# Reading a Minibinder's Interface with a Cohnella DUF4183 Protein

The target is a DUF4183 domain-containing protein from Cohnella, possibly just one domain of it.

Target sequence: MPVPVPLPEPTSFVAVTVEGGFGFPNISGTSYVTFYPGMTLRQALFATGRVQFGPNGFIVSVAGIPVGGPIGLTVRYNGRVIPQTLLDLPITPGSTITLSLFYF

Starting minibinder, 82 residues: SKRRRRIIRRVLKELFDDEKLIDKYAELVAKYVGPKHNKIVIKLAEKDINFAKAYKFMLASGGLMRYYAEVYKRLKEILAAN

The target's site combines strand residues, including Ile71 through Arg76, Phe102 and Tyr103, with loop residues such as Asn56, Phe58, Gly68, Arg80 through Thr85, and Phe104.

All structures and binding changes here are computed predictions, not measurements. Each mutant carries swaps in the binder and is compared with the reference, the best design so far.

## 1. R4Y

Problem: Binder Arg4 sits in helix 1, with no assignable contacts because the starting design cannot be placed reliably on the target. Is R4Y predicted to impair binding?

Solution: Yes, predicted binding is impaired. With an aromatic ring replacing the charge, placement stays uncertain, so contacts offer no explanation.

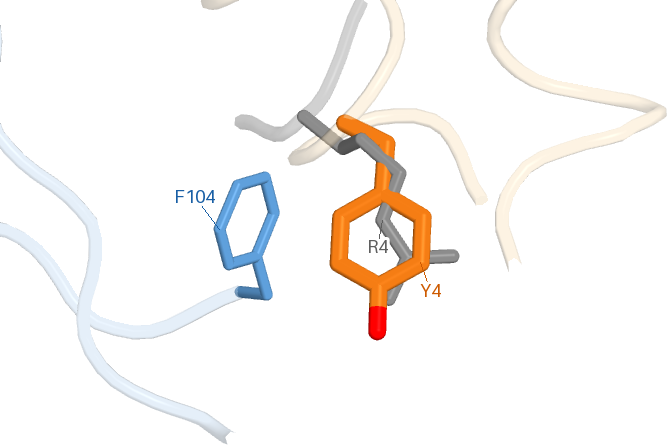
R4Y beside target Phe104, with the old side chain gray, the new one orange and target residues blue. Throughout, dashed lines are the polar contacts of just the one model drawn; some don't hold up in repeat predictions, and the text doesn't count them.

## 2. L64E+Y67R

Problem: Binder loop residues Leu64 and Tyr67, with no reliable partners, both become charged. Which label fits the prediction for L64E+Y67R: beneficial, detrimental or neutral?

Solution: Detrimental. The binding mode remains unresolved, and neither swap can be blamed alone.

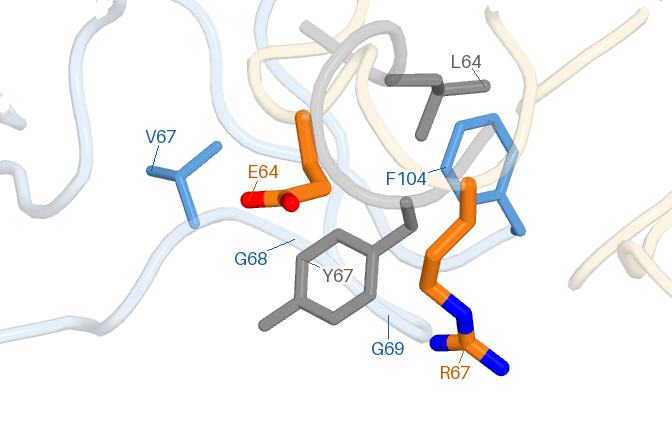
L64E+Y67R with target Val67, Gly68, Gly69 and Phe104.

## 3. R66P

Problem: Binder Arg66, in the same loop, also lacks defined contacts. A quick check on R66P: predicted gain, loss or wash?

Solution: Loss. Proline restricts the backbone, but without a trustworthy complex the cause stays open.

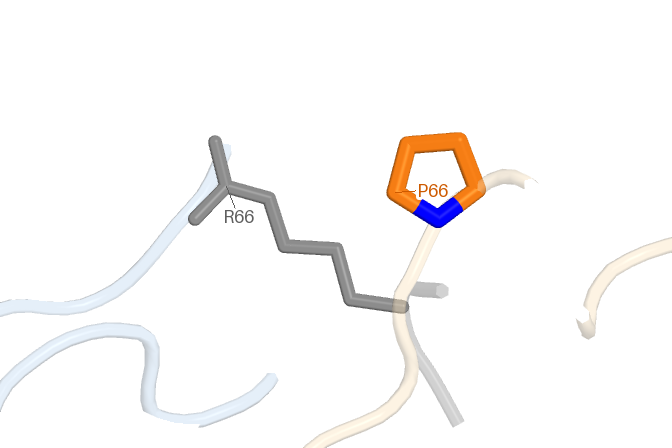
R66P, with the old binder laid onto the new pose and no target residue near enough to draw.

## 4. G62V

Problem: Binder Gly62, in helix 4, has no side chain and no established partner. Does G62V sacrifice predicted binding strength?

Solution: No, predicted strength improves greatly, and this mutant becomes the reference. The binder now takes a definite position, with Val62 against target Phe102 and Phe104 and its backbone hydrogen-bonded to that of target Leu73. A compact hydrophobic group probably anchors it against the rings.

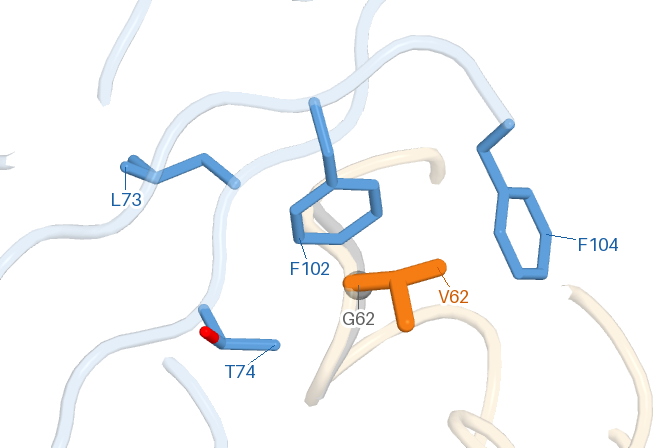
G62V with target Leu73, Thr74, Phe102 and Phe104.

## 5. I8L+G63Y

Problem: Binder Ile8, in helix 1, rests on target Phe104, while binder loop residue Gly63 grazes target Val67, Leu73 and Gln84. Does I8L+G63Y impair modelled binding?

Solution: Yes, severely. The binder no longer docks convincingly. Tyrosine may not fit where glycine did, though the reshaped side chain at position 8 could contribute.

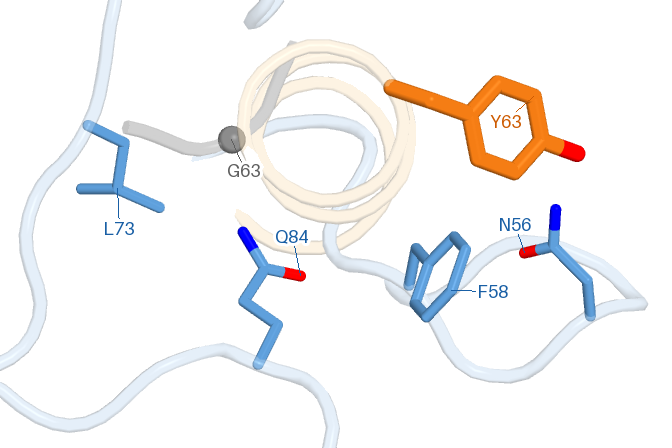
G63Y laid onto the earlier design's pose, with target Asn56, Phe58, Leu73 and Gln84.

## 6. R10M

Problem: Binder Arg10, in helix 1, lies near another positive charge, target Arg76. Is R10M predicted to be beneficial, detrimental or neutral?

Solution: Neutral, so the swap is not kept. Methionine removes the charge and meets target Val81, while binder Ala60 gains contact with target Pro83. The apparent repulsion probably costs little.

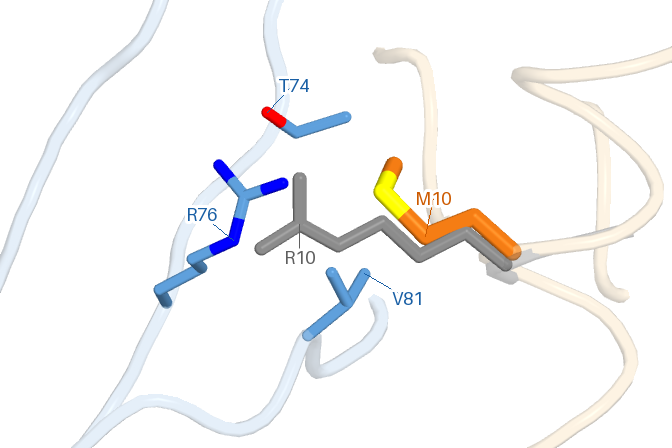
R10M with target Thr74, Arg76 and Val81.

## 7. R4G+E14D

Problem: In helix 1, binder Arg4 lies against target Phe104, and binder Glu14 touches target Arg80 and Val81, forming a salt bridge with the arginine. Is R4G+E14D a computed gain, loss or wash?

Solution: A large loss. Asp14 keeps the bridge but not the packing, Gly4 only skims the target, and binder Ile7 and Met58 leave target Phe104. Charge pairing apparently cannot make up for lost packing.

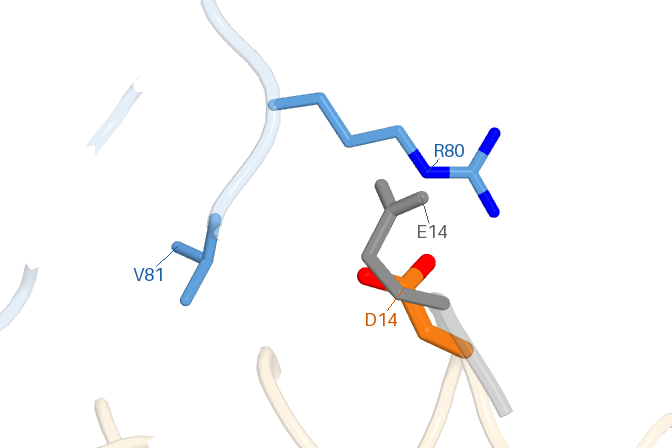
E14D with target Arg80 and Val81.

## 8. V33R+V62L

Problem: Binder loop residue Val33 touches target Phe104, and binder Val62 engages target Leu73, Phe102 and Phe104. Does V33R+V62L sacrifice expected strength?

Solution: Yes, a great deal. Both positions keep their partners and the binder's loop gains contacts, but binder Ile7, Glu14 and Met58 lose target Phe102, Val81 and Phe104, respectively. Extra bulk or charge near the rings may shift the binder.

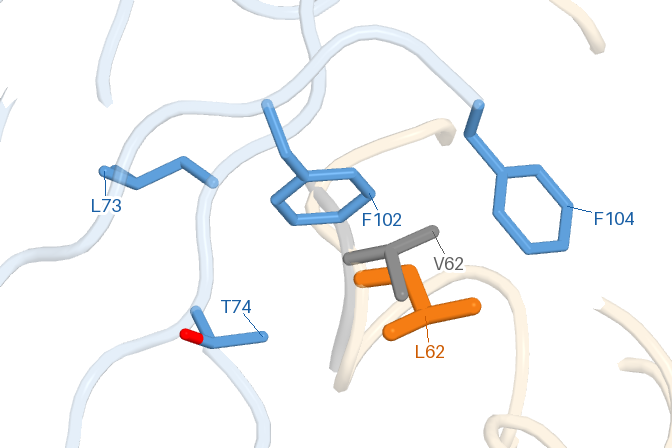
V62L with target Leu73, Thr74, Phe102 and Phe104.

## 9. R3H+R66N

Problem: Binder Arg3, in helix 1, has no lasting target contact, while binder Arg66 leans on target Val60. Is R3H+R66N expected to impair binding?

Solution: No, predicted binding improves, and both swaps enter the reference. His3 hydrogen-bonds to the backbone of target Tyr103, Asn66 hydrogen-bonds to target Asn56, and binder Ala60 meets target Pro83. Shorter polar groups seem to suit these partners, though either swap could be responsible.

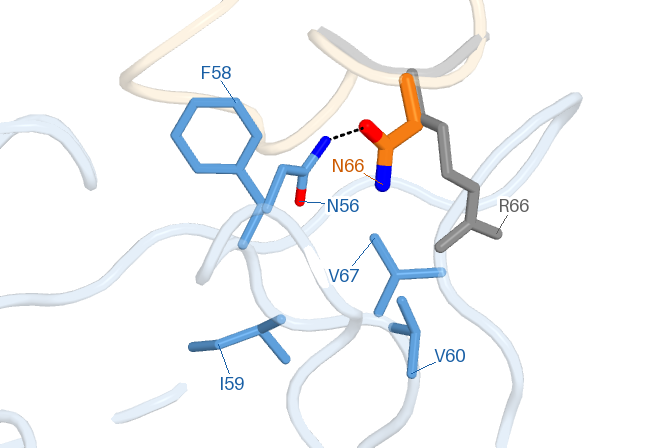
R66N with target Asn56, Phe58 and Val60.

## 10. I7L+S61W

Problem: Binder Ile7, in helix 1, contacts target Phe102 and Phe104. Binder Ser61, in helix 4, brushes target Leu73 through Val75 and Val81 through Pro83. Is I7L+S61W modelled as beneficial, detrimental or neutral?

Solution: Strongly detrimental. Leu7 keeps both rings, and Trp61 presses against target Val81 through Pro83, hydrogen-bonding to the Val81 backbone. Yet binder His3 loses its hydrogen bond and binder Glu14 its packing, suggesting that helix 1 is displaced.

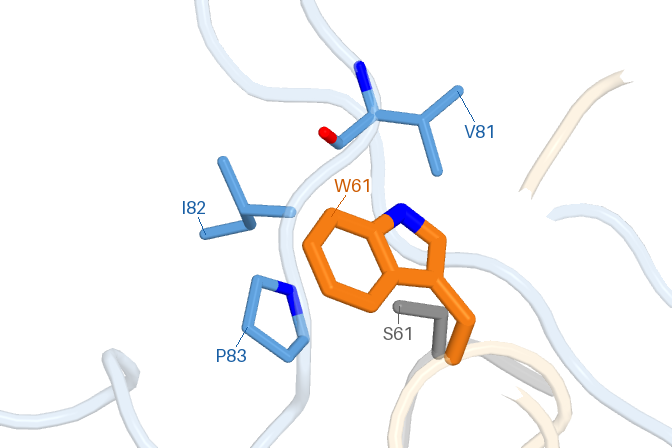
S61W with target Val81, Ile82 and Pro83.

## 11. L64Y

Problem: Binder Leu64 reaches from its loop to target Gly68 and Phe104. A quick check on L64Y: predicted gain, loss or wash?

Solution: A wash, so leucine stays. Tyr64 adds target Gly69 and Ile71, plus a hydrogen bond to the backbone of target Pro70. These may merely repay the cost of stripping water from polar groups.

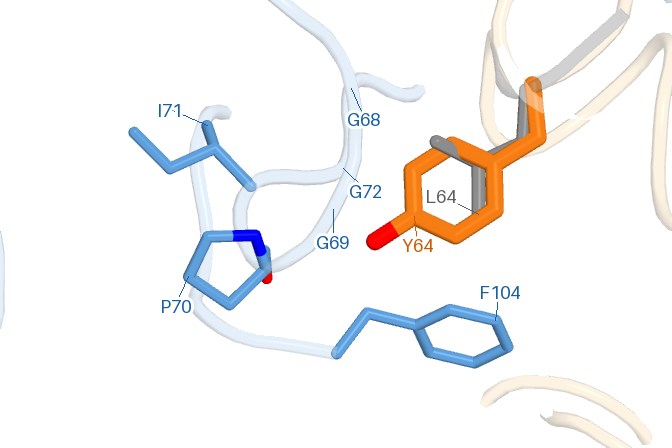
L64Y with target Gly68 through Gly72 and Phe104.

## 12. E14N+V62N

Problem: Binder Glu14 pairs with target Arg80 and touches target Val81, while binder Val62 nestles against target Phe102 and Phe104. Does E14N+V62N sacrifice computed strength?

Solution: Yes, heavily. Asn14 trades the salt bridge for hydrogen bonds to target Arg80 and the Val81 backbone. Asn62 keeps valine's partners, but binder Ala60 and Leu64 lose target Pro83 and Gly68, respectively. Both the missing charge and a polar amide against aromatic rings are plausible costs.

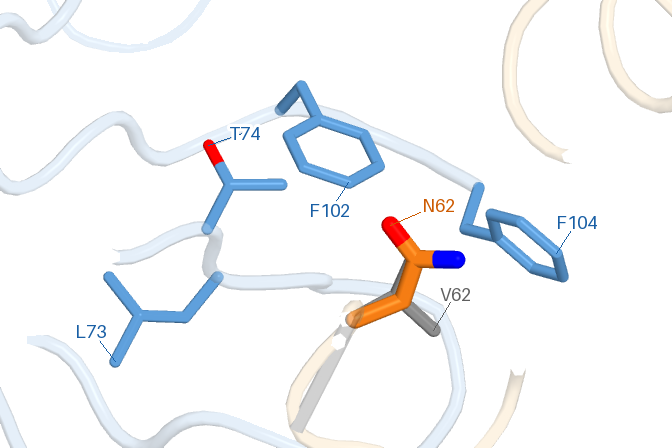
V62N with target Leu73, Thr74, Phe102 and Phe104.

## 13. F57Y+L64Y

Problem: Binder Phe57, in helix 4, covers target Pro83, and binder Leu64 touches target Gly68 and Phe104. Does F57Y+L64Y impair predicted binding?

Solution: No, it is left about the same, and the reference stands. Tyr57 keeps the proline contact, and Tyr64 spreads along target Gly68 through Gly72, while binder Glu14 loses target Val81. Either ring seems acceptable against the proline.

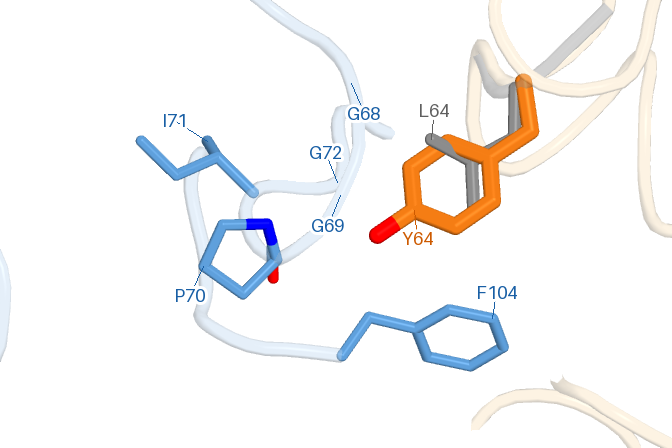
L64Y with target Gly68 through Gly72 and Phe104.

## 14. I7F

Problem: Binder Ile7 sits against target Phe102 and Phe104. Choose a predicted label for I7F: beneficial, detrimental or neutral.

Solution: Strongly detrimental. Phe7 keeps both rings and adds target Thr74, but binder His3 loses its hydrogen bond and binder Glu14 its packing against target Arg80 and Val81. The larger side chain probably pries helix 1 out of position.

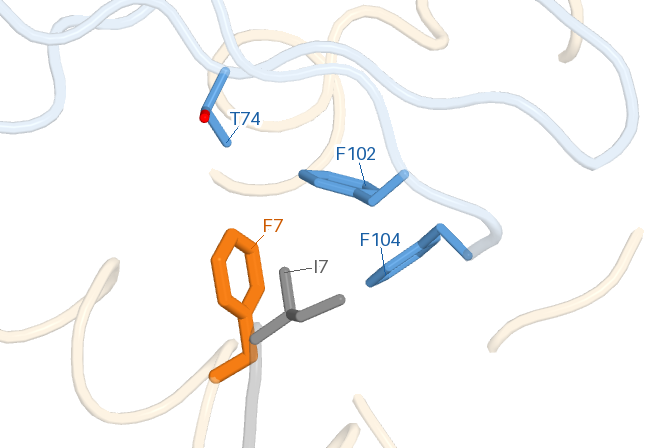
I7F with target Thr74, Phe102 and Phe104.

## 15. H3L+R4I

Problem: Binder His3 bonds to the backbone of target Tyr103, and binder Arg4 lies on target Phe104. Is H3L+R4I a modelled gain, loss or wash?

Solution: Loss. Leucine's side chain cannot make that hydrogen bond. Ile4 holds target Phe104, but binder Ile7 and Ile8 lose it. Binder Tyr67 also leaves target Gly68, while binder Arg10 gains target Val81. The greasier helix end apparently sits less well.

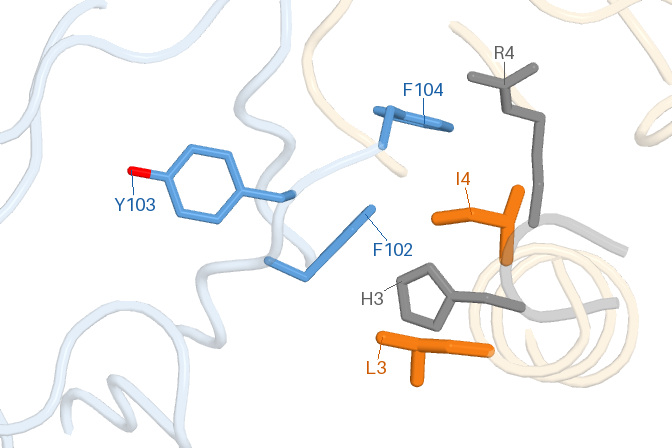
H3L+R4I with target Phe102, Tyr103 and Phe104.

## 16. I8V+A60E

Problem: Binder Ile8 touches target Phe104. Binder Ala60, in helix 4, contacts target Pro83 and shares a backbone hydrogen bond with target Gln84. Does I8V+A60E sacrifice predicted strength?

Solution: No, predicted strength improves, and this mutant becomes the reference. Those contacts survive, and Glu60 also reaches target Thr85. Its longer reach may help, as may the smaller valine, but their effects cannot be separated.

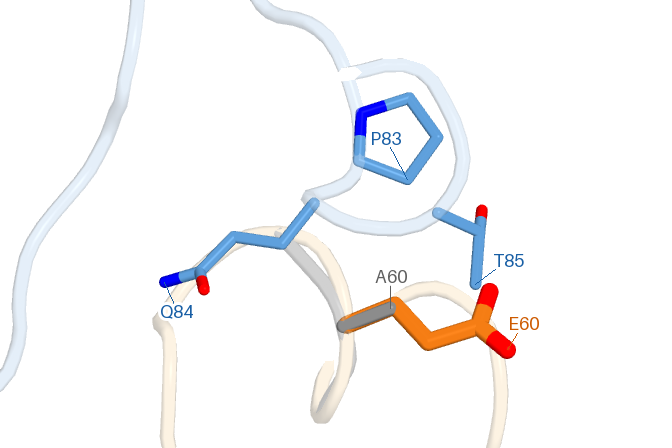
A60E with target Pro83, Gln84 and Thr85.

## 17. S61F+M65L

Problem: Binder Ser61 lightly touches the target around Leu73 and Val81, while binder loop residue Met65 contacts target Phe58 and Gln84. Does S61F+M65L impair computed binding?

Solution: Yes, sharply. Phe61 meets target Val81 through Pro83, but binder Phe57 and Glu60 lose that proline, and binder Glu14 that valine. Leu65 retains only target Phe58. As with tryptophan, bulk at position 61 may displace neighbours, though neither ring is tested alone.

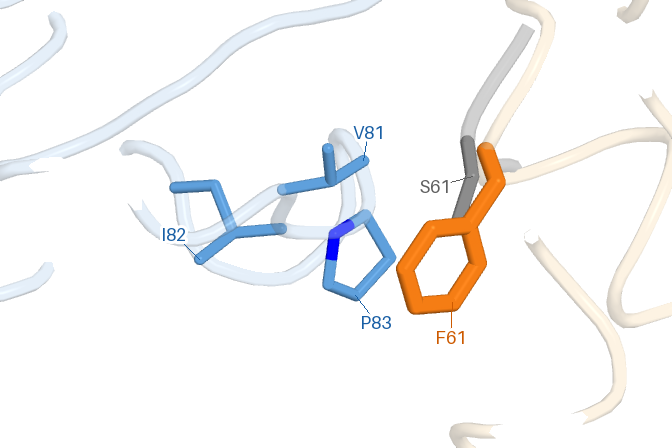
S61F with target Val81, Ile82 and Pro83.

## 18. I7L+E14L

Problem: Binder Ile7 contacts target Phe102 and Phe104, and binder Glu14 engages target Arg80 and Val81. Is I7L+E14L expected to be beneficial, detrimental or neutral?

Solution: Detrimental. Leu7 keeps both rings, but Leu14 holds only target Val81. Binder His3 loses its hydrogen bond, although binder Gly63 gains a backbone one with target Leu73. The missing salt bridge or altered branching at position 7 may be responsible.

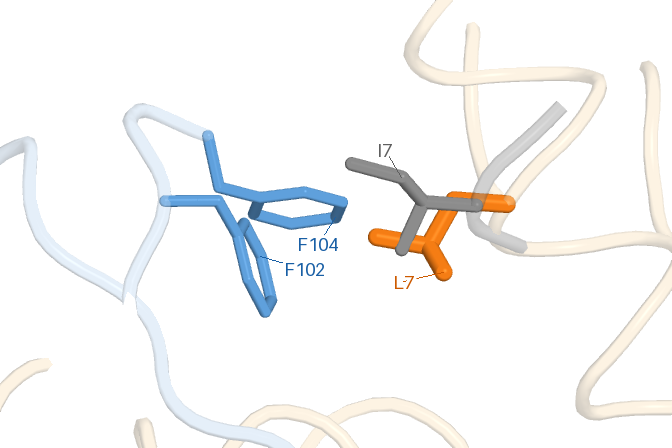
I7L with target Phe102 and Phe104.

## 19. E60F+M65H

Problem: Binder Glu60 engages target Pro83 through Thr85, and binder Met65 touches target Phe58 and Gln84. Is E60F+M65H a predicted gain, loss or wash?

Solution: A large loss. The binder's placement becomes uncertain. Rigid rings may fit poorly where flexible chains lay, but no dependable contacts remain to support that idea.

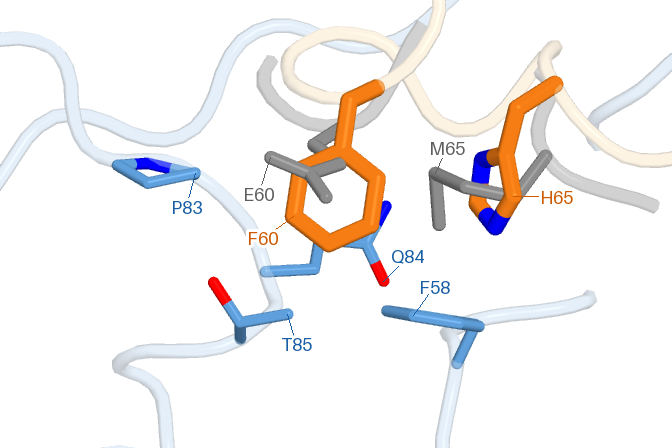
E60F+M65H with target Phe58, Pro83, Gln84 and Thr85.

## What the target asks of a binder

The best design overall is mutant 16, carrying R3H+I8V+A60E+G62V+R66N. Its interface is confidently modelled, and its predicted binding is far better than the start's.

Final sequence: SKHRRRIVRRVLKELFDDEKLIDKYAELVAKYVGPKHNKIVIKLAEKDINFAKAYKFMLESVGLMNYYAEVYKRLKEILAAN

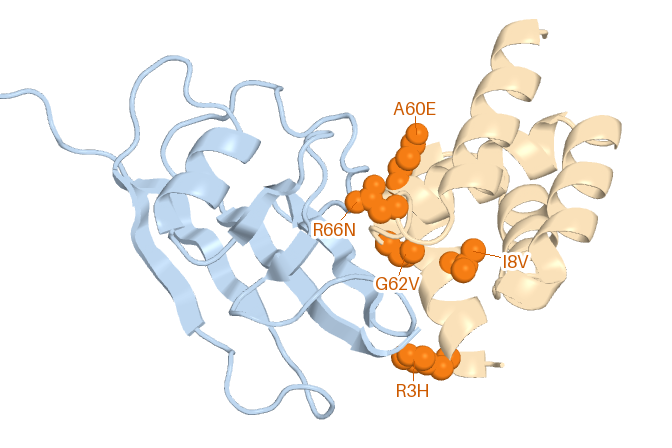
The whole final complex, with the target pale blue, the binder pale orange and side chains that differ from the start as orange spheres.

The predictions favor snug hydrophobic packing around target Phe102 and Phe104. Binder Val62 has the clearest support and also pairs its backbone with target Leu73. Binder Ile7 meets both rings, while binder Arg4, Val8, Val33, Met58 and Leu64 surround target Phe104.

Around this core, they favor hydrogen-bonding side chains at binder positions 3 and 66, and glutamate at 14 facing target Arg80. Near target Pro83 and Gln84, the favored binder has a ring at 57, glutamate at 60, small residues at 61 and 63, and methionine at 65. These preferences rest mostly on paired swaps, so they are less certain.

The predictions argue against an aromatic ring at binder position 7 and, more tentatively, against bulk at 61 or 63 and larger or polar replacements for Val62. Avoid adding local contacts at the expense of helix 1's hold on the target.